Nanobody design against a CdiI immunity protein domain-containing protein from Erwiniaceae

Target sequence (possibly a single domain of the protein): MDKININELDSMIYVYFGPNYTDFEPGHEIEPKIEAWLSWAGKGNKYALVDDIDLFLSECEDVEEDFAERYKGAFVPKLWGTTALEFLQLVRDRTVQSVKTL

Starting nanobody (VHH) sequence: QVQLVESGGGLVQPGGSLRLSCAASGFNFKYIAMNWVRQPPGKGLEWVSDIEPNGGTTTYADSVEGRFTIIRDNDKKMVYLQMTSLKTEDTAVYYCARGFLGPERFEELGGRVYEGQGTQVTVSS

Predicted structure:
């Protein structure tokens, strides 16, 4: 798991959901943070994010354990009222929708 | 190792029906969107249909909407394409493919998006 290249997902998580999560969007709610990232992202970033999420989900042994291991010390989905799987699915669905309306 | 194995193709008359199967292995199938794509004789690849991981949302190319149905079985790691009212223009090698493709991205990728050998469907009088 730690060997896969998912740089776009890592960056989005660390910037909007990491220790300084208020820097680019001041709240602590998932959907506004996703929308802030989507507002910034170009088409290439959006395709890369969907690919990264698919790669992570395709390769993981246990979504919750593998996600927690990768983002420990930065993003704990439970503290945001979600699970890793629910979070990834929401981000993916919103990003696909965003690309389709461009 | 990822494997996608297509089957169920054959020769049918116009107006006939056929059900294609895709057996998947080597990845977390239940979390991954799946597609059917096809290659008509002497032409490029054409996106046909997709289905989201939970099976609830499906989309279809205009040319097949109302005639084809994509179905998935996550327990068996299978994707199916139920084809009815077949036309000669449906003649192609059919492939299943993983991930987000859709018609817009499919046109932009321009490359090989399938991993299996495909299954031949021939619609002829």
């Amino acid at each position: 798991m730690d060997k896969i290249n998912i740089n776009e997902l890592d960056s989005m998580i660390y910037v909007y959901f990491g220790p300084n999560y208020t820097d680019f969007e001041p709240g602590h709610e998932i959907e506004p943070k996703i929308e802030a990232w989507l507002s910034w992202a170009g088409k290439g970033n959006k395709y890369a994010l969907v690919d990264d999420i698919d790669l992570f989900l395709s390769e993981c042994e246990d979504v919750e354990e593998d996600f927690a291991e990768r983002y420990k010390g930065a993003f704990v989905p439970k503290l945001w009222g979600t699970t890793a799987l629910e979070f990834l699915q929401l981000v993916r669905d919103r990003t696909v929708q965003s690309v389709k309306t461009l | 190792q990822v494997q996608l194995v297509e089957s169920g193709g054959g020769l049918v008359q116009p107006g006939g029906s056929l059900r294609l199967s895709c057996a998947a292995s080597g990845f977390n199938f239940k979390y991954i969107a799946m597609n059917w794509v096809r290659q008509p004789p002497g032409k490029g690849l054409e996106w046909v249909s997709d289905i989201e991981p939970n099976g609830g949302t499906t989309t279809y190319a205009d040319s097949v909407e109302g005639r084809f149905t994509i179905i998935r079985d996550n327990d068996k790691k299978m994707v199916y394409l139920q084809m009815t009212s077949l036309k000669t223009e449906d003649t192609a090698v059919y492939y299943c493919a993983r991930g987000f493709l859709g018609p817009e991205r499919f046109e932009e990728l321009g490359g090989r998006v399938y991993e299996g050998q495909g299954t031949q469907v021939t619609v002829s009088s």

The site was a largely helical surface of the target. One stretch supplied Lys43, Tyr47, Val50, Asp51, Asp54, Leu57 and Ser58, and another supplied Gln89, Arg92, Asp93, Val96, Val99 and Lys100, followed by Leu102 in a loop. The surface thus mixed nonpolar side chains with charges of both signs. Numbering is sequential along each chain and follows no antibody scheme. All structures and effects on binding were computed, so they are plausible estimates and not measurements.

1. Arg105Lys+Glu108Arg changed two CDR3 residues of the starting sequence, which served as the first working design. Binder Arg105 had rested against target Tyr47 and formed a salt bridge with Asp51, while binder Glu108 had paired with target Lys43. The variant was predicted to engage the target less tightly than the working design and was dropped. It could not be placed reliably, so its contacts were unknown. Reversing the charge at 108 probably set a cation against target Lys43, and lysine lacks arginine's flat guanidinium group for lying on a ring, but the two effects could not be separated.

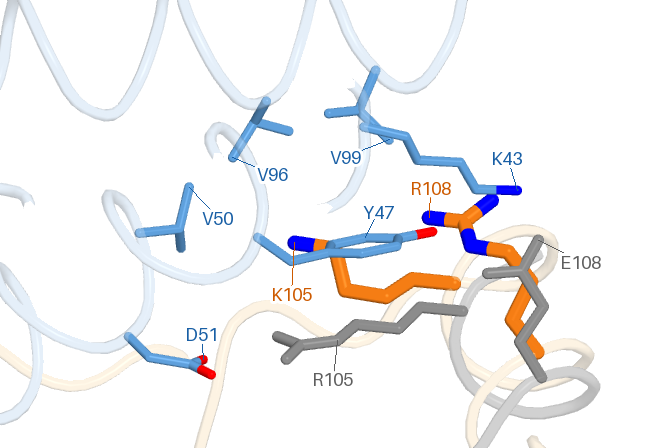
Arg105Lys+Glu108Arg laid onto the working design's pose near target Lys43, Tyr47 and Asp51, with old side chains in gray, new ones in orange and target residues in blue. Each close-up shows one of several predicted models, with close polar atoms joined by dashes; the text counts only contacts that most of the models share.

2. Phe100Lys put a charge in place of a CDR3 ring that had nestled among target Tyr47, Val50, Val96 and Lys100. Under this variant, the modelled interaction was disfavoured, and Phe100 stayed. No dependable binding geometry emerged. The likely cost was the loss of a broad nonpolar contact, together with the placing of an amine in a greasy patch beside the target's own lysine.

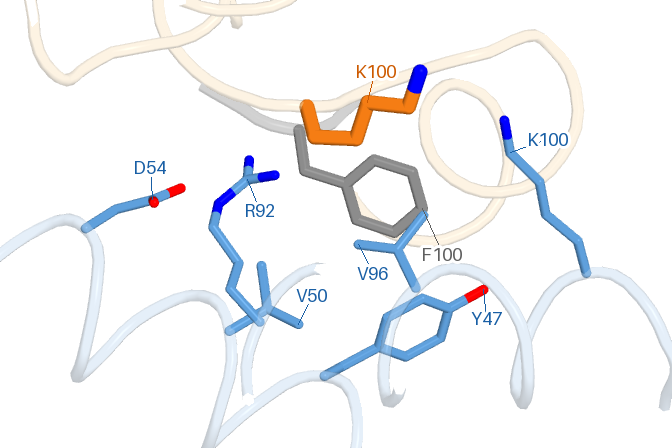
Phe100Lys laid onto the working design's pose, with target Tyr47, Val50, Val96 and Lys100.

3. Arg105Tyr replaced only the binder arginine that had touched target Tyr47 and Asp51. The substitution pushed predicted binding downward and was not kept. The variant's position on the target was uncertain. A tyrosine could in principle still lie against target Tyr47, but it cannot form a salt bridge with Asp51, which suggested that the arginine contributed more than bulk.

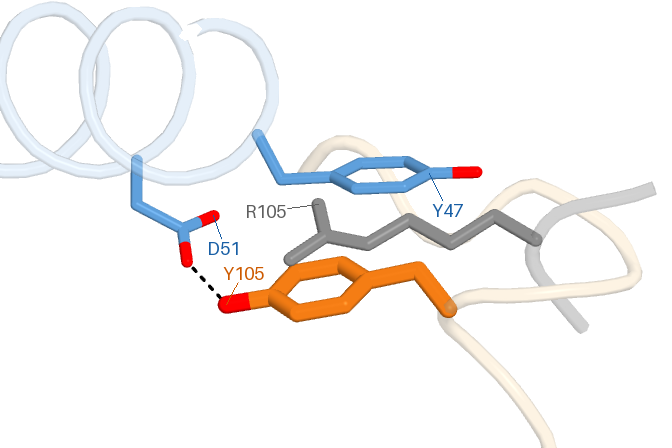
Arg105Tyr beside target Tyr47 and Asp51.

4. Arg98Leu+Gly99Glu+Phe100Val rewrote the start of CDR3. Binder Arg98 and Gly99 had only grazed target Ser58 and Asp54, respectively, whereas Phe100 had covered the patch around target Val50 and Val96. The binder bearing these substitutions was expected to hold the target less tightly, so the working design stood. No reliable complex was obtained. Valine may have been too short to replace the ring, and a glutamate at 99 may have been repelled by target Asp54, but no single substitution could be blamed.

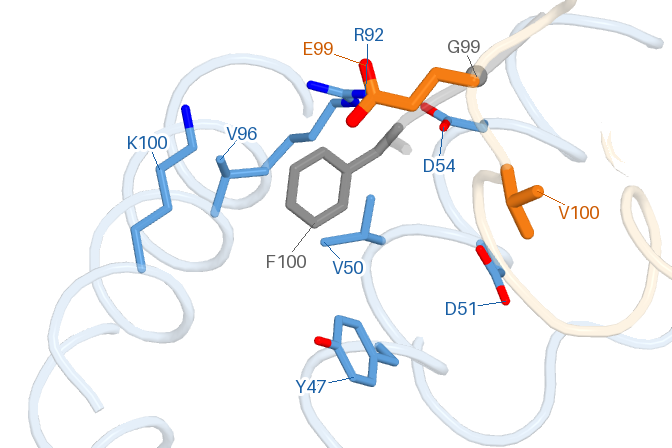
Phe100Val and Gly99Glu laid onto the working design's pose, with target Tyr47, Val50, Asp54 and Val96.

5. Tyr31His+Ala33Glu+Gly99Glu altered CDR1 and CDR3 together. Binder Tyr31 had lain against target Leu57, Val63 and Leu85, while Ala33 had brushed target Arg92 and Gly99 had brushed target Asp54. Interaction was computed to be disfavoured, and the variant was set aside. Its contacts could not be established. Although a glutamate near target Arg92 looked complementary in charge, both glutamates replaced very small residues and may have lacked room. The share due to the histidine was unknown.

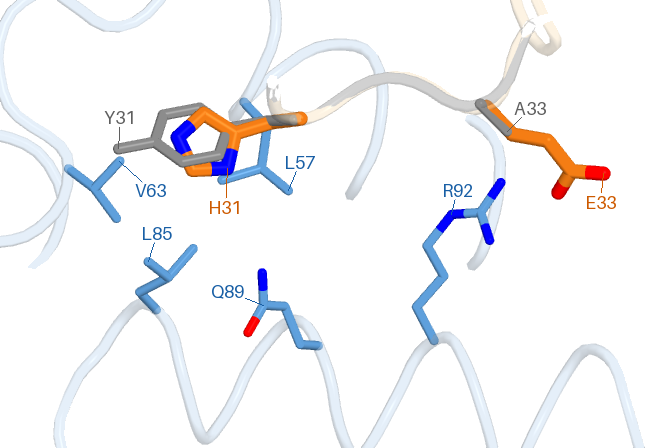
Tyr31His and Ala33Glu laid onto the working design's pose, with target Leu57, Val63, Leu85 and Arg92.

6. Gly55Lys added a long, positive side chain at a CDR2 position that had made no consistent contact with the target. It moved predicted binding upward, and the variant became the working design. The new lysine only skimmed target Asp93, but its neighbours gained contacts: binder Glu52 formed a salt bridge with target Lys100, and binder Asn54 settled against target Gln89 and hydrogen-bonded to Asp93. A backbone-to-backbone hydrogen bond between binder Asn28 and target Ser58 was lost. The benefit was probably partly indirect, with a positive charge near target Asp93 helping the whole loop to seat.

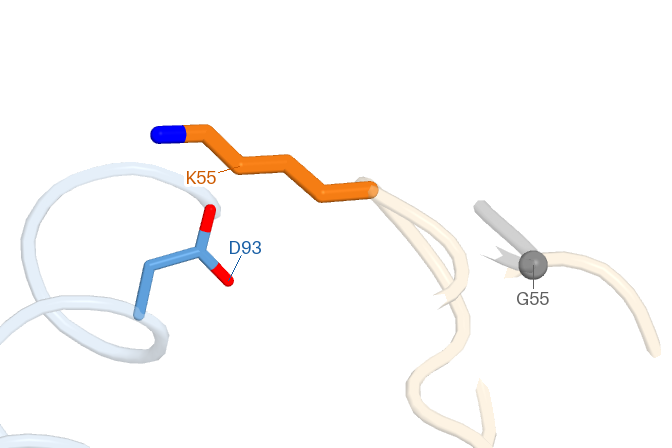
Gly55Lys near target Asp93, with the previous binder laid onto the new pose.

7. Pro53Leu+Thr59Gln changed residues in and beside CDR2. Binder Pro53 had leaned on target Arg92, and binder Thr59 had hydrogen-bonded to target Lys100. This binder was predicted to engage less tightly than the working design and was not carried forward. It had no trustworthy placement. Removing the proline may have loosened the loop, and the longer glutamine may have overshot the threonine's partner, though neither was tested alone.

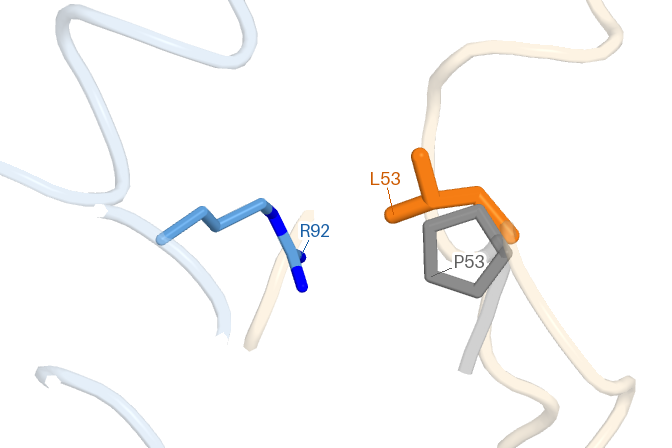
Pro53Leu beside target Arg92.

8. Glu52Lys+Glu108Asp reversed one acidic residue and shortened another. Binder Glu52 had bridged to target Arg92 and Lys100 while lying close to the like charge of Asp93. Binder Glu108 had only light contact with target Tyr47 and Lys43 at this stage. Under this variant, the predicted interaction was strongly disfavoured, and both glutamates were retained. No clear pose was available to inspect. A lysine facing two positive target residues seemed the likelier cause, although the shortening at 108 could also have mattered.

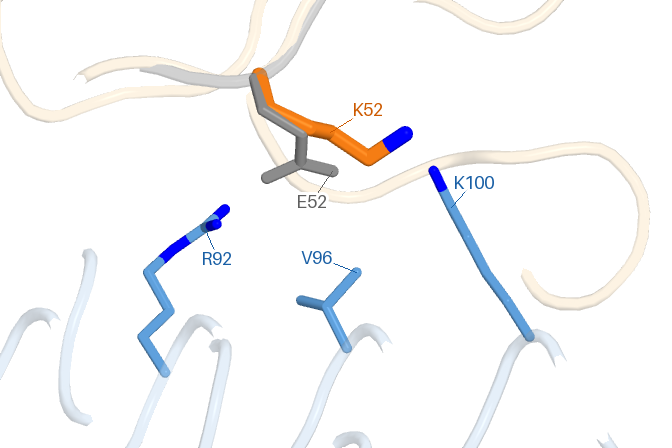
Glu52Lys laid onto the working design's pose, with target Arg92, Val96 and Lys100.

9. Tyr31Thr+Lys55Arg+Arg105Ser touched all three CDRs. Binder Tyr31 had covered target Leu57, Val63 and Leu85, binder Lys55 had just reached target Asp93, and binder Arg105 had held target Tyr47 and Asp51. Together the substitutions drove computed binding sharply downward and were discarded. The resulting complex was too uncertain to interpret. Serine offers neither the reach nor the charge of Arg105, which fitted the earlier results at that position, but the other two changes may have added to the loss.

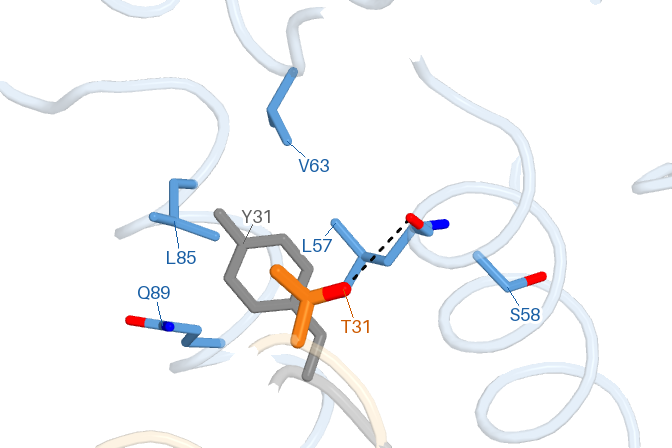
Tyr31Thr with target Leu57, Val63 and Leu85.

10. Asp50Trp+Arg105Phe exchanged two charged binder residues for aromatic ones. Asp50, at the edge of CDR2, had formed a salt bridge with target Lys100, and Arg105 had contacted target Tyr47 and Asp51. The variant was modelled as binding far less tightly, leaving the working design unchanged. It found no well-defined position on the target. Neither ring could replace an ion pair, and the bulky tryptophan may also have crowded the interface.

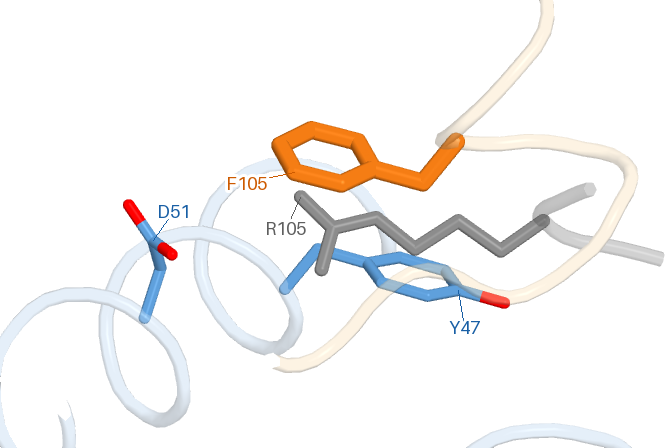
Arg105Phe beside target Tyr47 and Asp51.

11. Gly102Ser+Glu104Leu altered the middle of CDR3. Binder Gly102 had lacked a steady partner, and binder Glu104 had formed a salt bridge with target Lys43. Interaction was predicted to be favoured, and both substitutions joined Gly55Lys in the working design. Each new side chain made only glancing contact with target Tyr47. The bridge from position 104 was gone, as were those from binder Asp50 and Glu52 to target Lys100, so the contacts did not explain the gain. A change in the loop's preferred shape was one possibility.

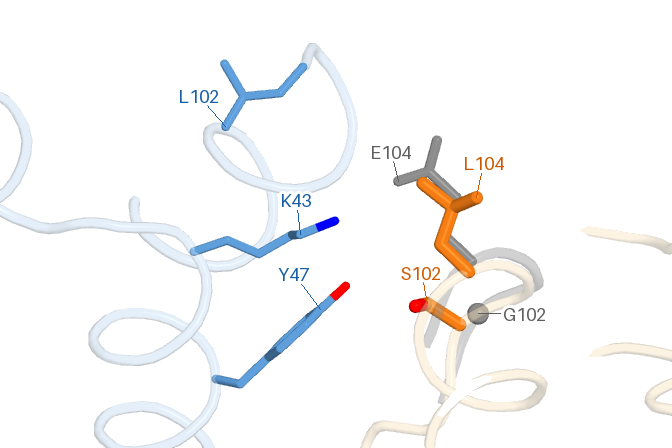
Gly102Ser+Glu104Leu with target Lys43, Tyr47 and Leu102.

12. Tyr31Asn put a small amide in place of the CDR1 ring that had rested on target Leu57, Val63 and Leu85. It pushed predicted binding steeply downward, and the working design was left as it was. New contacts could not be assigned with confidence. With the surrounding binder residues unchanged, asparagine presumably gave up the ring's nonpolar contact and nothing made up for it.

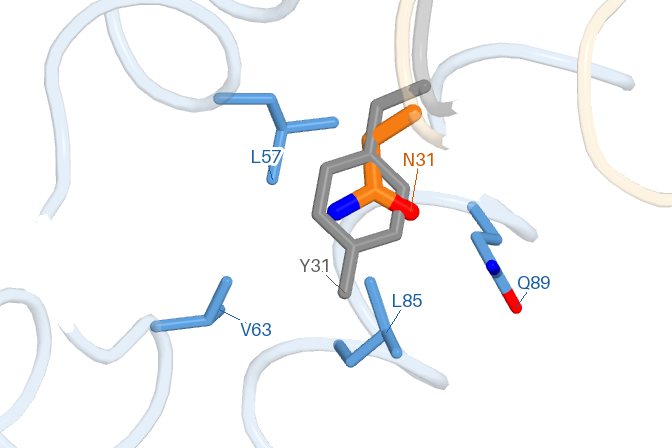
Tyr31Asn with target Leu57, Val63, Leu85 and Gln89.

13. Asn28Pro+Thr59Ser+Glu108Ile changed three separate parts of the binder. Asn28 in CDR1 had hydrogen-bonded to the backbone of target Leu57, Ser58 and Cys60 and lain against Ser58. Binder Thr59 had lightly touched target Lys100, and binder Glu108 had paired with target Lys43. The binder bearing this set was expected to engage far less tightly than the working design and was dropped. Its docking was unresolved. Proline cannot donate hydrogen bonds and isoleucine cannot form a salt bridge, so either could have been costly, while the effect of the serine was unknown.

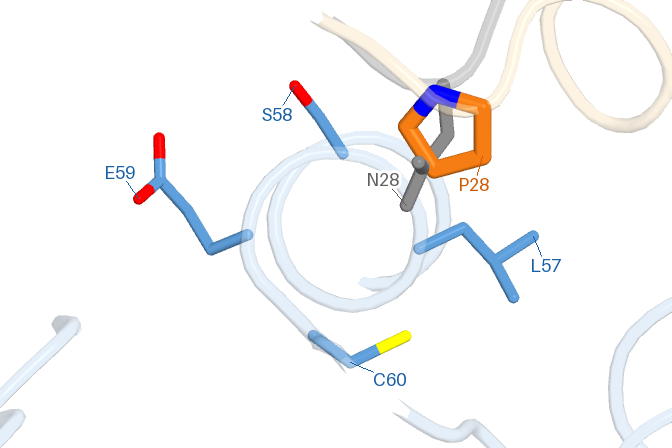
Asn28Pro beside target Leu57, Ser58, Glu59 and Cys60.

14. Asn28Tyr changed the same binder asparagine alone, removing the amide that had met the target backbone at Leu57, Ser58 and Cys60. Under this variant, the computed interaction was heavily disfavoured, and Asn28 was kept. No credible pose resulted. Taken with the proline variant, this suggested that the target's exposed backbone suited a compact hydrogen-bonding group, and that tyrosine was too large or held its hydroxyl too far out.

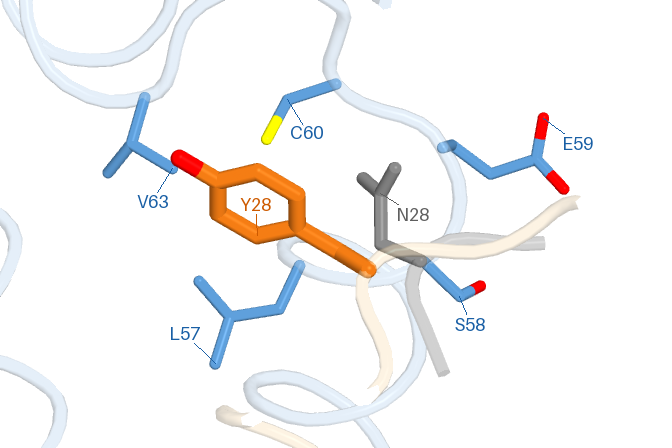
Asn28Tyr beside target Leu57, Ser58, Cys60 and Val63.

15. Tyr31Asn+Ile32Leu+Pro103Glu combined two CDR1 substitutions with one in CDR3. Binder Tyr31 had contacted target Leu57, Val63 and Leu85, binder Ile32 had sat against target Asp54 and Ser58, and binder Pro103 had no lasting contact. The combination pushed predicted binding strongly upward and became the working design. Asn31 now rested on target Leu57 alone, and Leu32 on target Asp54. Binder Asp50 and Glu52 regained their salt bridges to target Lys100, and Glu52 also met target Val96, while binder Asn28 lost its hydrogen bonds to target Ser58 and Cys60. Because Tyr31Asn alone had been strongly unfavourable in the same background, the reversal depended on Ile32Leu, Pro103Glu or both. They may have let the binder settle closer to the target helix carrying Lys100, where the ring was no longer needed.

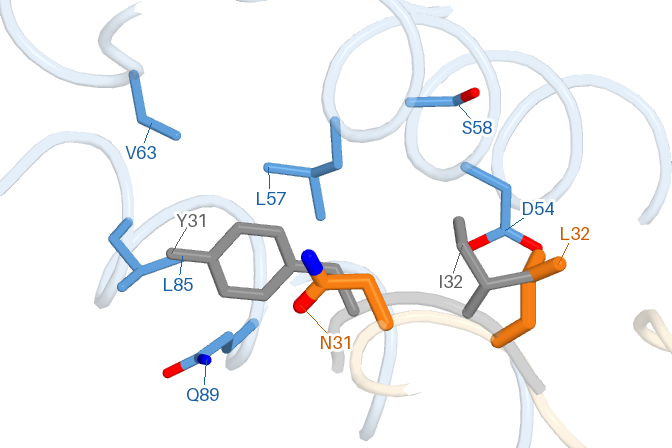
Tyr31Asn and Ile32Leu with target Asp54, Leu57, Ser58, Val63 and Leu85.

16. Asp50Tyr replaced the binder aspartate that had paired with target Lys100. The variant was predicted to engage far less tightly than the working design, so Asp50 remained. Its arrangement on the target could not be determined. Variant 11 had improved despite losing this salt bridge, so the lost pairing was probably only part of the explanation. Both variants with an aromatic residue here fared badly, which pointed to crowding as well.

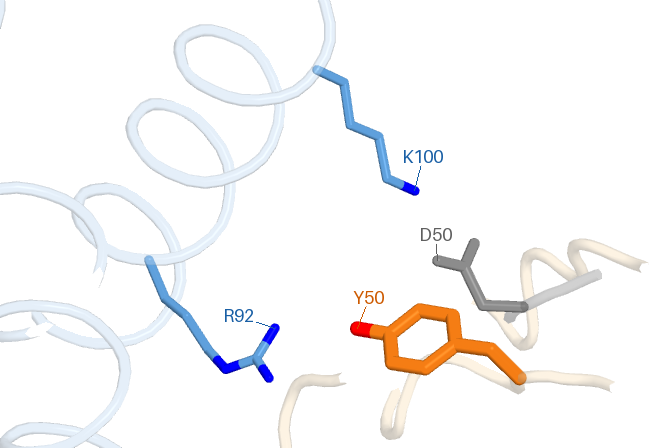
Asp50Tyr near target Arg92 and Lys100.

The best design overall was variant 15, which carried Tyr31Asn+Ile32Leu+Gly55Lys+Gly102Ser+Pro103Glu+Glu104Leu. It was predicted to bind far better than the starting nanobody, and its interface was modelled with confidence.

Final sequence: QVQLVESGGGLVQPGGSLRLSCAASGFNFKNLAMNWVRQPPGKGLEWVSDIEPNKGTTTYADSVEGRFTIIRDNDKKMVYLQMTSLKTEDTAVYYCARGFLSELRFEELGGRVYEGQGTQVTVSS

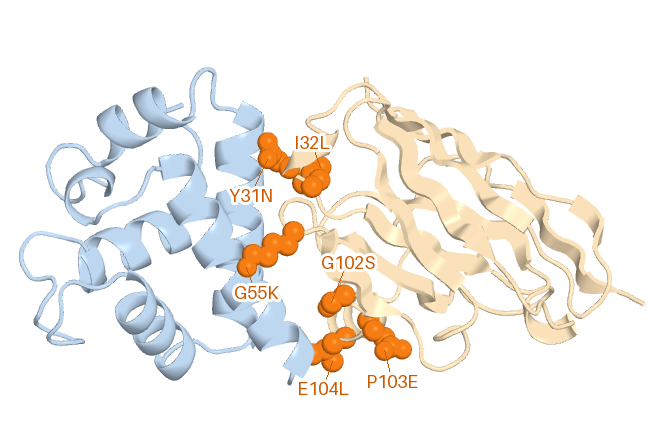
The whole final complex, with the target in pale blue, the binder in pale orange and the side chains that differ from the start as orange spheres.

The predictions favoured a binder with a nonpolar anchor surrounded by matched charges. In CDR3, that meant an aromatic Phe100 on target Tyr47, Val50, Val96 and Val99, and an arginine at 105 that both lay on target Tyr47 and paired with Asp51. A glutamate at 108 suited target Lys43 and Tyr47, though it was never changed alone. Around CDR2, the preferred residues were a small acid at 50 for target Lys100, a glutamate at 52 for target Arg92 and Lys100, and a lysine at 55. Binder Pro53, Asn54 and Thr59 added contacts along the same target helix.

In CDR1, the predictions favoured a small amide at 28 against the backbone of target Leu57. Asparagine at 31 did well only in the company of Leu32 and Glu103. Binder Ser102 and Leu104, favoured as a pair, ended up against target Lys100 and Leu102, respectively. The changes to avoid, on this computed evidence, were a positive charge at binder position 100, replacement of Arg105, large rings at 28 or 50, shrinking Tyr31 on its own and, less certainly, charge reversal at 52 or 108.